User: What is the target?

Expert: It is a DUF1499 domain-containing protein from Marinicauda, possibly just one domain of it.

User: The binder is a nanobody, and both chains are numbered sequentially, without an antibody scheme.

Target: MTDRPFPLDFSSFTPDPKPRTWLVLPSDFEADAEPDETSSWFEADPQTVLEAFIGAGLDDKRTQLVRRDGLQAELMQKSAIFGFRDYITVEAVSSGAGSQLAVYSRAMVGHWDMNVNKKRVRAWLDETVSRIGAQALGSAK

Starting binder: QVQLVESGGGLVQVGGSLRLSCVVSGSVDDIIYIGWYRQAPGKRREMVADIFDSGTIFYAGSVKGRFTISRDNAKKTSYLQMNNVKPEDTGVYYCRLRSDDDYWGQGTQVTVSS

This is the structural model for those sequences.
């Protein structure tokens, strides 16, 4: 109801059945839920990819980091006028020499989100790729 | 209580270098990252570089290989070394300290001339 589990167990949770969510899972991830989208593979360690995603989210409007634990984080974005809160839970997962992400983005009110959660996740994932690519090209140890 | 003060901005010729500084005064709990953002006339403020509490650094693609962010925790100062500057680097550069709260400095103008 008002309890949001954290950490979220992406393998066993049941997504909100209302059309106001977007779920991304890694390609070989065993889960009870069916994802809306399969994660891209990122050429970086899980901590780096998680932080790239957090940075992408915090650069968006009216977005805050609610909590972090290990390789999982939860962000919240408020709507402009009424302050409705959408929550975004992300976990970075090792995948070979790189990583993939599990992302669950959802509105807490309304029946249909007009694809807001889908658009948000895709935008933050695009920025995550940009952050990872920039880091990989210029870094000296 | 918390203040961020940028300095080091000014006029620089294309291909030149400039070093920006951001001094943090006051105490802040649970810092997530400190970073540099910029805003060109008529554009959104955009991320240039940030450094997370873990030490992980990110750069915008447009500044890769040309800019370097660093910090000196003893002096509570972040630096942005800008090398090989281009006209598109012109703008107001802001220091940002992100925790639960979002702290910004006043900005320092960088103008790249040919």
């Amino acid at each position: 109801m008002t309890d949001r589990p954290f950490p979220l167990d992406f393998s066993s949770f049941t997504p909100d059945p209302k059309p106001r969510t977007w779920l991304v899972l890694p390609s070989d991830f065993e889960a009870d839920a069916e994802p809306d989208e399969t994660s891209s593979w990122f050429e970086a360690d899980p901590q780096t990819v998680l932080e790239a995603f957090i940075g992408a989210g915090l650069d968006d409007k009216r977005t805050q980091l609610v909590r972090r634990d290990g390789l999982q984080a939860e962000l919240m974005q408020k709507s402009a006028i009424f302050g409705f809160r959408d929550y975004i839970t992300v976990e970075a997962v090792s995948s070979g020499a790189g990583s993939q992400l599990a992302v669950y983005s959802r509105a807490m009110v309304g029946h249909w989100d007009m694809n807001v959660n889908k658009k948000r996740v895709r935008a933050w994932l695009d920025e995550t790729v940009s952050r990872i690519g920039a880091q990989a090209l210029g870094s000296a140890k | 209580q918390v203040q961020l003060v940028e300095s080091g901005g000014g006029l620089v010729q294309v291909g030149g270098s400039l070093r920006l500084s951001c001094v943090v005064s006051g105490s802040v709990d649970d810092i997530i990252y400190i970073g540099w953002y910029r805003q060109a006339p008529g554009k959104r403020r955009e991320m240039v570089a940030d450094i997370f509490d873990s030490g992980t650094i990110f750069y915008a693609g447009s500044v890769k290989g040309r800019f370097t962010i660093s910090r000196d925790n003893a002096k509570k100062t972040s630096y942005l070394q800008m090398n090989n500057v281009k006209p598109e680097d012109t703008g107001v550069y802001y220091c940002r300290l992100r925790s639960d709260d979002d702290y910004w400095g006043q900005g320092t103008q960088v103008t790249v001339s040919s």

Where is the site?

Expert: It spans helical target residues from Gln47 to Asp59 and Arg131 to Gln135, plus the strand from Thr63 to Leu65. All structures and changes in binding here are computed, not measured. Each trial mutates the incumbent, the best binder so far.

User: The first trial is Thr56Tyr + Ile57Leu, in CDR2. Thr56 hydrogen-bonds to target Glu51, and Ile57's backbone to target Gln135. Does this help or harm binding?

Expert: It is predicted to harm it. Tyr56 reaches target Thr48, Ala52, Gln135 and the Arg131 backbone, while Leu57 keeps the backbone bond. But the pose shifts, costing binder Phe58 some packing and binder Tyr37 its bond to target Asp59. The bulky tyrosine may crowd Phe58.

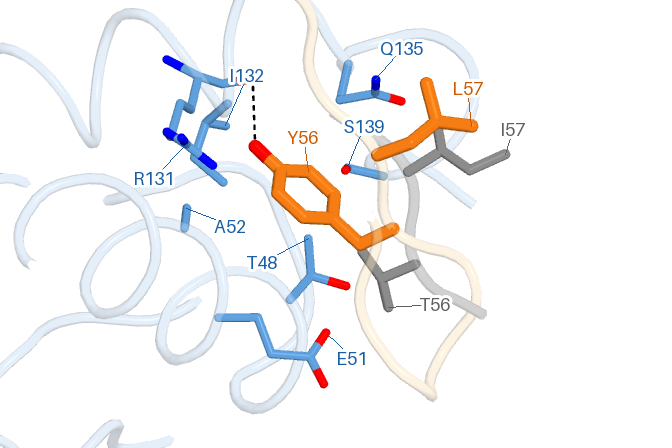
Thr56Tyr + Ile57Leu near target Thr48, Glu51 and Gln135, with old side chains gray, new ones orange and target residues blue. Each close-up shows one of several predicted models, with close polar atoms joined by dashes; a bond that most other predictions lack is treated as absent in the text.

User: Asp29, in CDR1, has no steady target contact. Would Asp29Ser be worth keeping?

Expert: Yes, predicted binding improves, and it joins the incumbent. Ser29 makes no steady contact either, so contacts don't explain the gain.

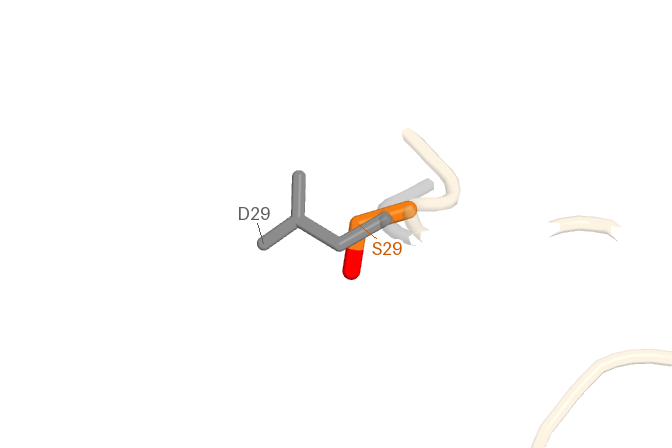
Asp29Ser, with no target residue close enough to draw.

User: Binder Ile32 packs against target Leu58 and Leu65, binder Phe58 against target Thr48, Glu51, Ala52 and Arg131, and Tyr59 has no steady partner. Where does Ile32Pro + Phe58Leu + Tyr59Ala land relative to the incumbent?

Expert: Far below it, with no reliable pose predicted. Shrinking two hydrophobic contact residues may be responsible, though the mutations can't be separated.

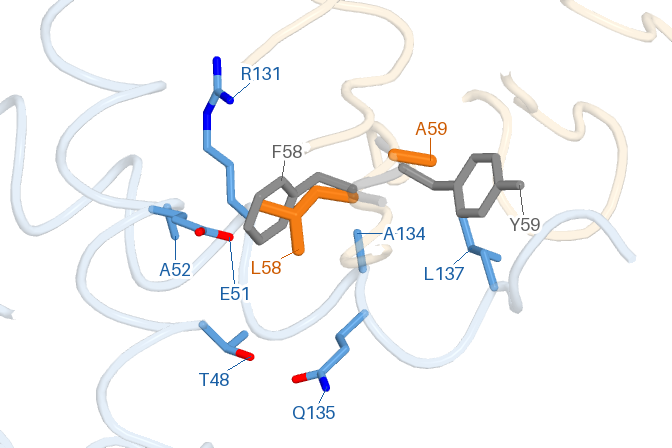
Phe58Leu + Tyr59Ala near target Thr48, Glu51, Ala52 and Arg131.

User: Would Phe58Lys alone, replacing that same ring, bind weaker or stronger?

Expert: Much weaker, by prediction, and the binder finds no convincing placement. Lysine probably can't replace the ring's broad packing surface, and it would bring positive charge near target Arg131.

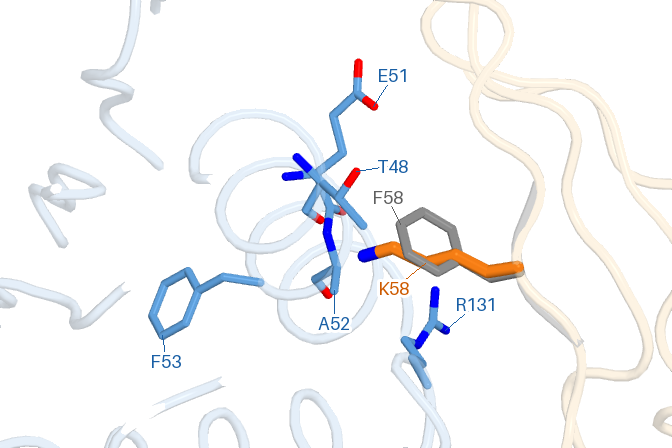
Phe58Lys overlaid beside target Thr48, Glu51, Ala52 and Arg131.

User: Binder Tyr33 touches target Leu58 and hydrogen-bonds to Asp59. Binder Asp53 forms a salt bridge with target Arg68 but lies near Glu51, Thr56's partner. Would Tyr33Asp + Asp53Leu + Thr56Ala make binding worse or better?

Expert: Far worse, in the prediction. Asp33 and Leu53 lack steady contacts, and Ala56 only grazes target Glu51. The pose shifts, and binder Arg96 and Arg98 lose bonds to the target backbone. The combined losses probably loosen the fit.

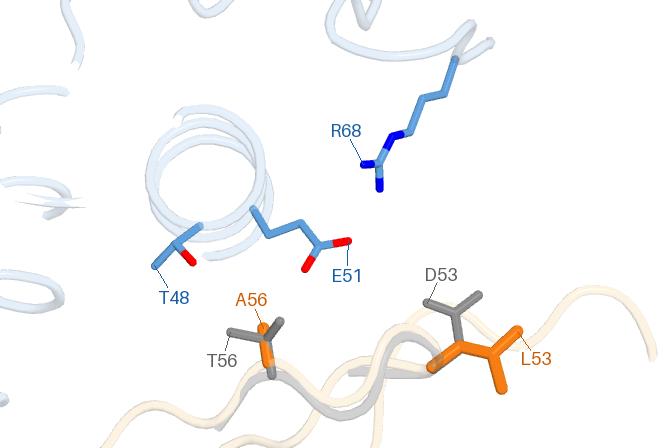
Thr56Ala + Asp53Leu near target Thr48, Glu51 and Arg68.

User: Binder Phe52 packs on target Glu51, where Thr56 hydrogen-bonds. Does Phe52Ala + Thr56Ile help or harm?

Expert: It helps predicted binding, and both carry forward. Ala52 still touches target Glu51, while Ile56 packs against Gln47 and Thr48. Binder Tyr33 moves from target Leu58 to Gly55 and the Glu51 backbone, and binder Asp100 gains a backbone bond to target Gln64. Compact hydrophobic packing may suit position 56, but neither mutation is isolated.

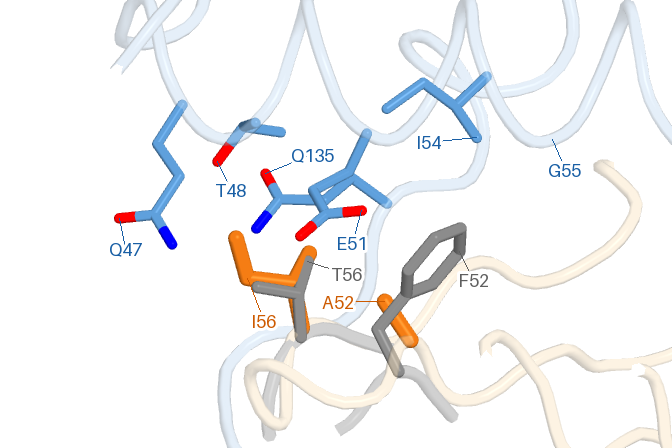
Thr56Ile + Phe52Ala near target Gln47, Thr48 and Glu51.

User: Binder Asp50 pairs with target Arg131, close to the like-charged Asp59. Ser54 hydrogen-bonds to target Glu51, and binder Tyr59 has no steady contact. Is Asp50Asn + Ser54Gly + Tyr59Asn worth adopting?

Expert: No, predicted binding declines sharply, and the pose is different. Asn50 brushes target Leu58, Asn59 brushes Glu51, and Gly54 has no steady partner. Losing the salt bridge and hydrogen bond plausibly unseats CDR2.

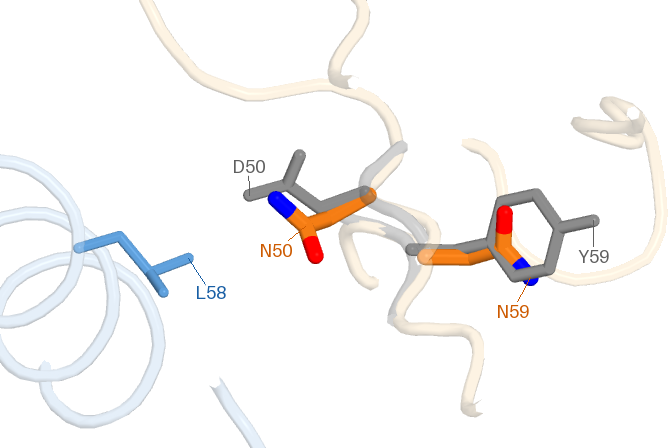
Asp50Asn + Tyr59Asn overlaid near target Leu58.

User: Besides Asp50's salt bridge, there is CDR3's Arg98, which packs on target Leu58 and hydrogen-bonds to Gln64 and the Leu58 and Thr63 backbones. Where does Asp50Glu + Arg98Gln land?

Expert: Far below the incumbent, with no dependable predicted pose. Glutamate keeps the charge but may be too long, while glutamine lacks arginine's reach. Either could be responsible.

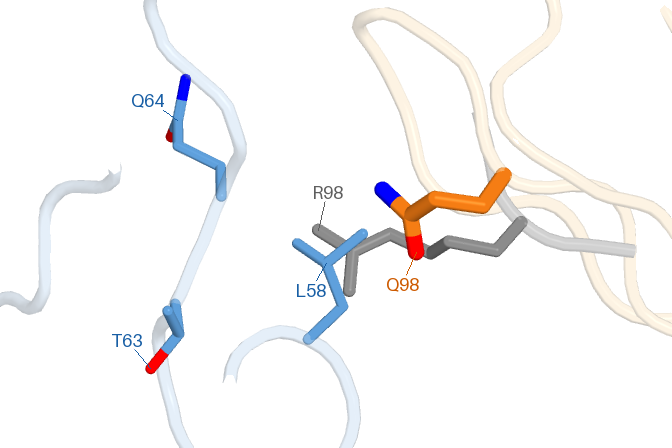
Arg98Gln near target Leu58, Thr63 and Gln64.

User: Binder Ile51 and Gly55 have no steady contacts, while Phe58 rests on the target helices. Would Ile51Val + Gly55Leu + Phe58His bind weaker or stronger?

Expert: Much weaker, the prediction says, and the pose is uncertain. Histidine's smaller, more polar ring may pack poorly, and replacing glycine could strain the loop.

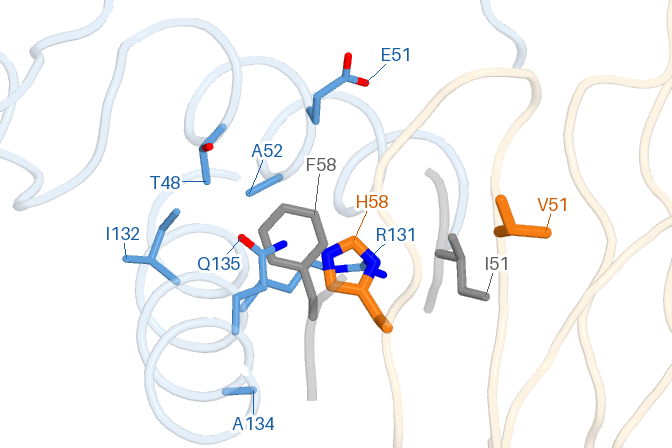
Phe58His + Ile51Val near target Thr48, Glu51, Ala52 and Arg131.

User: Ile32 sits on target Leu58 and Leu65, and Tyr33 on target Gly55 and the Glu51 backbone. Would Ile32Pro + Tyr33Leu make binding worse or better?

Expert: Far worse, as modelled, with no trustworthy pose. Proline may distort CDR1, and leucine can't make tyrosine's hydrogen bond, but their effects are entangled.

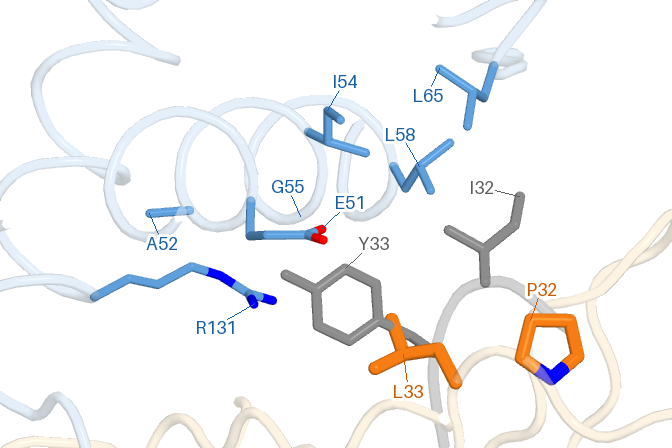
Tyr33Leu + Ile32Pro overlaid near target Glu51, Gly55, Leu58 and Leu65.

User: Tyr33 has those same contacts, and Ile51 no steady ones. Does Tyr33Asn + Ile51Leu help or harm?

Expert: It harms predicted binding greatly. In a different pose, Asn33 bonds to the target's Thr63 backbone, while Leu51 has no steady contact. Position 33 may need a ring, although its replacements all come with other mutations.

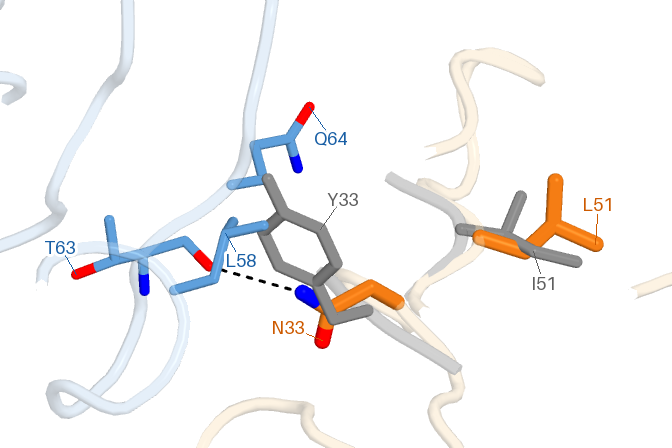
Tyr33Asn + Ile51Leu overlaid near target Leu58, Thr63 and Gln64.

User: Asp30 has no steady contact, Tyr33 lies against target Gly55 and Glu51, and binder Ala52 touches Glu51 too. Would Asp30Asn + Tyr33Phe + Ala52Phe be worth keeping?

Expert: Yes, predicted binding improves, making this the incumbent. Phe33 packs on target Leu58, and the restored Phe52 on Glu51 and Ile54. Asn30 has no steady partner, and binder Asp100 loses its bond to target Gln64. Hydrophobic packing may outweigh the lost hydrogen bonds, though no single mutation can be credited.

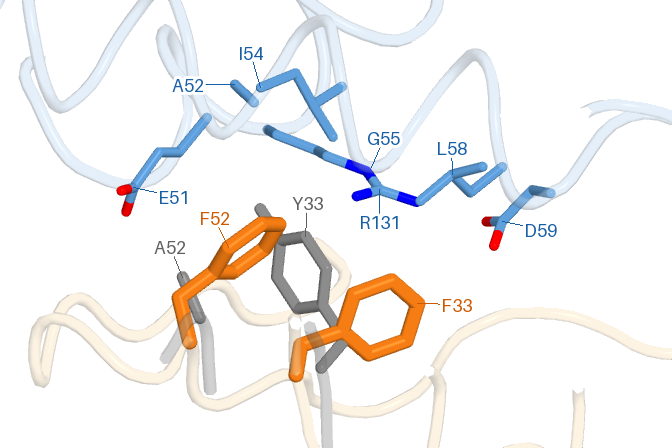
Tyr33Phe + Ala52Phe near target Glu51, Ile54, Gly55 and Leu58.

User: Arg98 contacts target Leu58, Thr63 and Gln64. Where does Arg98Gly land?

Expert: Below the incumbent in predicted binding. Gly98 makes no steady contact, suggesting that arginine's packing and hydrogen bonds help secure this edge of the site.

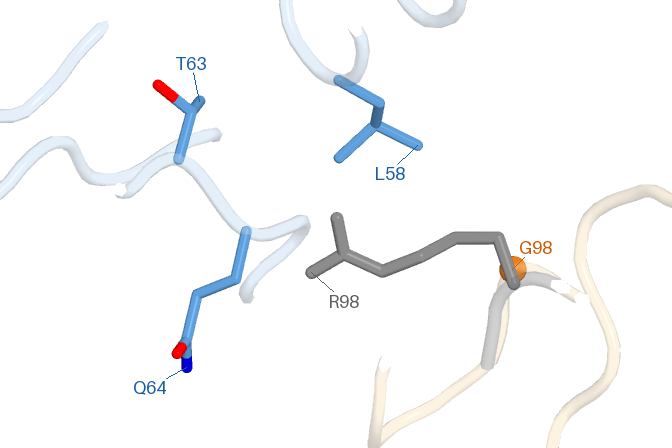
Arg98Gly near target Leu58, Thr63 and Gln64.

User: Ile57's backbone bonds to target Gln135. Would Ile57Tyr bind weaker or stronger?

Expert: Probably neither; the predictions are roughly equal, so the incumbent stays. Tyr57 only skims Gln135, suggesting the backbone bond is not decisive.

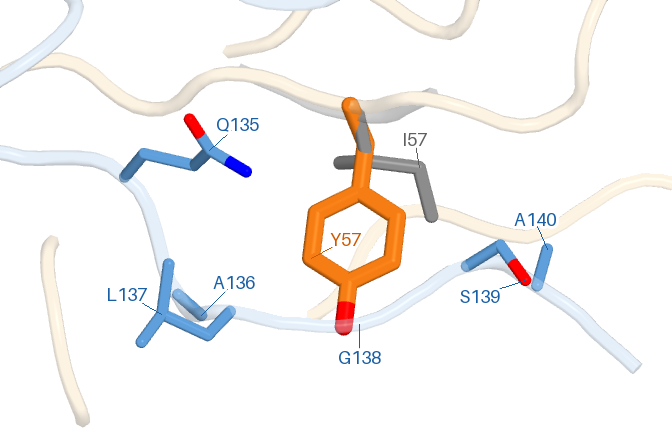
Ile57Tyr near target Gln135, Ala136 and Leu137.

User: CDR1's Ile31 and Ile34 have no steady target contacts. Would Ile31Val + Ile34Thr make binding worse or better?

Expert: Neither, by prediction, and they aren't kept. Both new residues also lack steady contacts, which likely explains the tie.

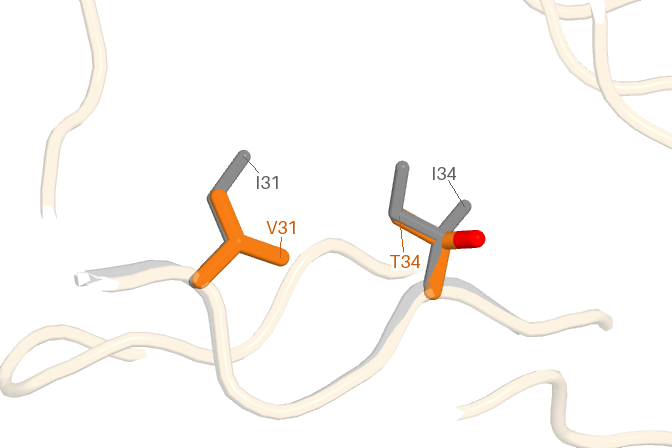
Ile31Val + Ile34Thr, with no target residue close enough to draw.

User: Which design is best overall?

Expert: The one carrying Asp29Ser + Asp30Asn + Tyr33Phe + Thr56Ile. It is predicted to bind far better than the start, with a confidently modelled interface.

Final binder: QVQLVESGGGLVQVGGSLRLSCVVSGSVSNIIFIGWYRQAPGKRREMVADIFDSGIIFYAGSVKGRFTISRDNAKKTSYLQMNNVKPEDTGVYYCRLRSDDDYWGQGTQVTVSS

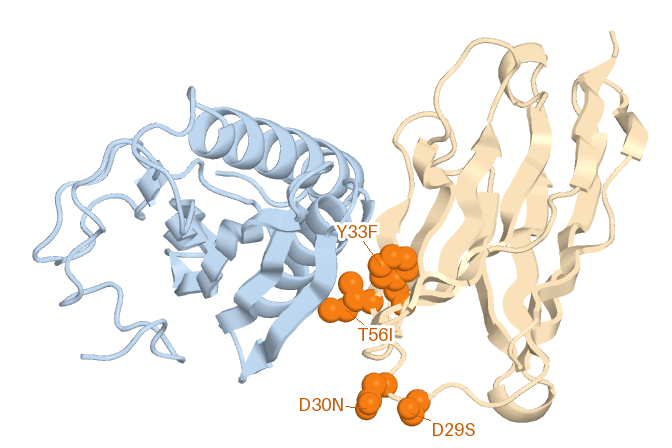
The final complex, target pale blue and binder pale orange, with side chains that differ from the start as orange spheres.

User: What does this target want from a binder?

Expert: The predictions favor hydrophobic packing bordered by polar contacts. The clearest single-mutation evidence supports binder Phe58 against the target helices and a long, hydrogen-bonding Arg98 by the strand. Combined mutations suggest keeping Ile32 and an aromatic residue at 33 on target Leu58, Phe52 on target Glu51 and Ile54, and a compact hydrophobe at 56 on target Gln47 and Thr48.

On the polar side, the favored design pairs Asp50 with target Arg131, Ser54 with target Glu51, and the never-mutated Tyr37 and Arg96 with target Asp59. Binder positions 31, 34 and 57 appear tolerant, and serine is preferred to aspartate at 29.

The predictions argue against lysine at 58 and glycine at 98 and, less directly, against proline at 32, nonaromatic residues at 33, tyrosine or alanine at 56, and replacing Asp50.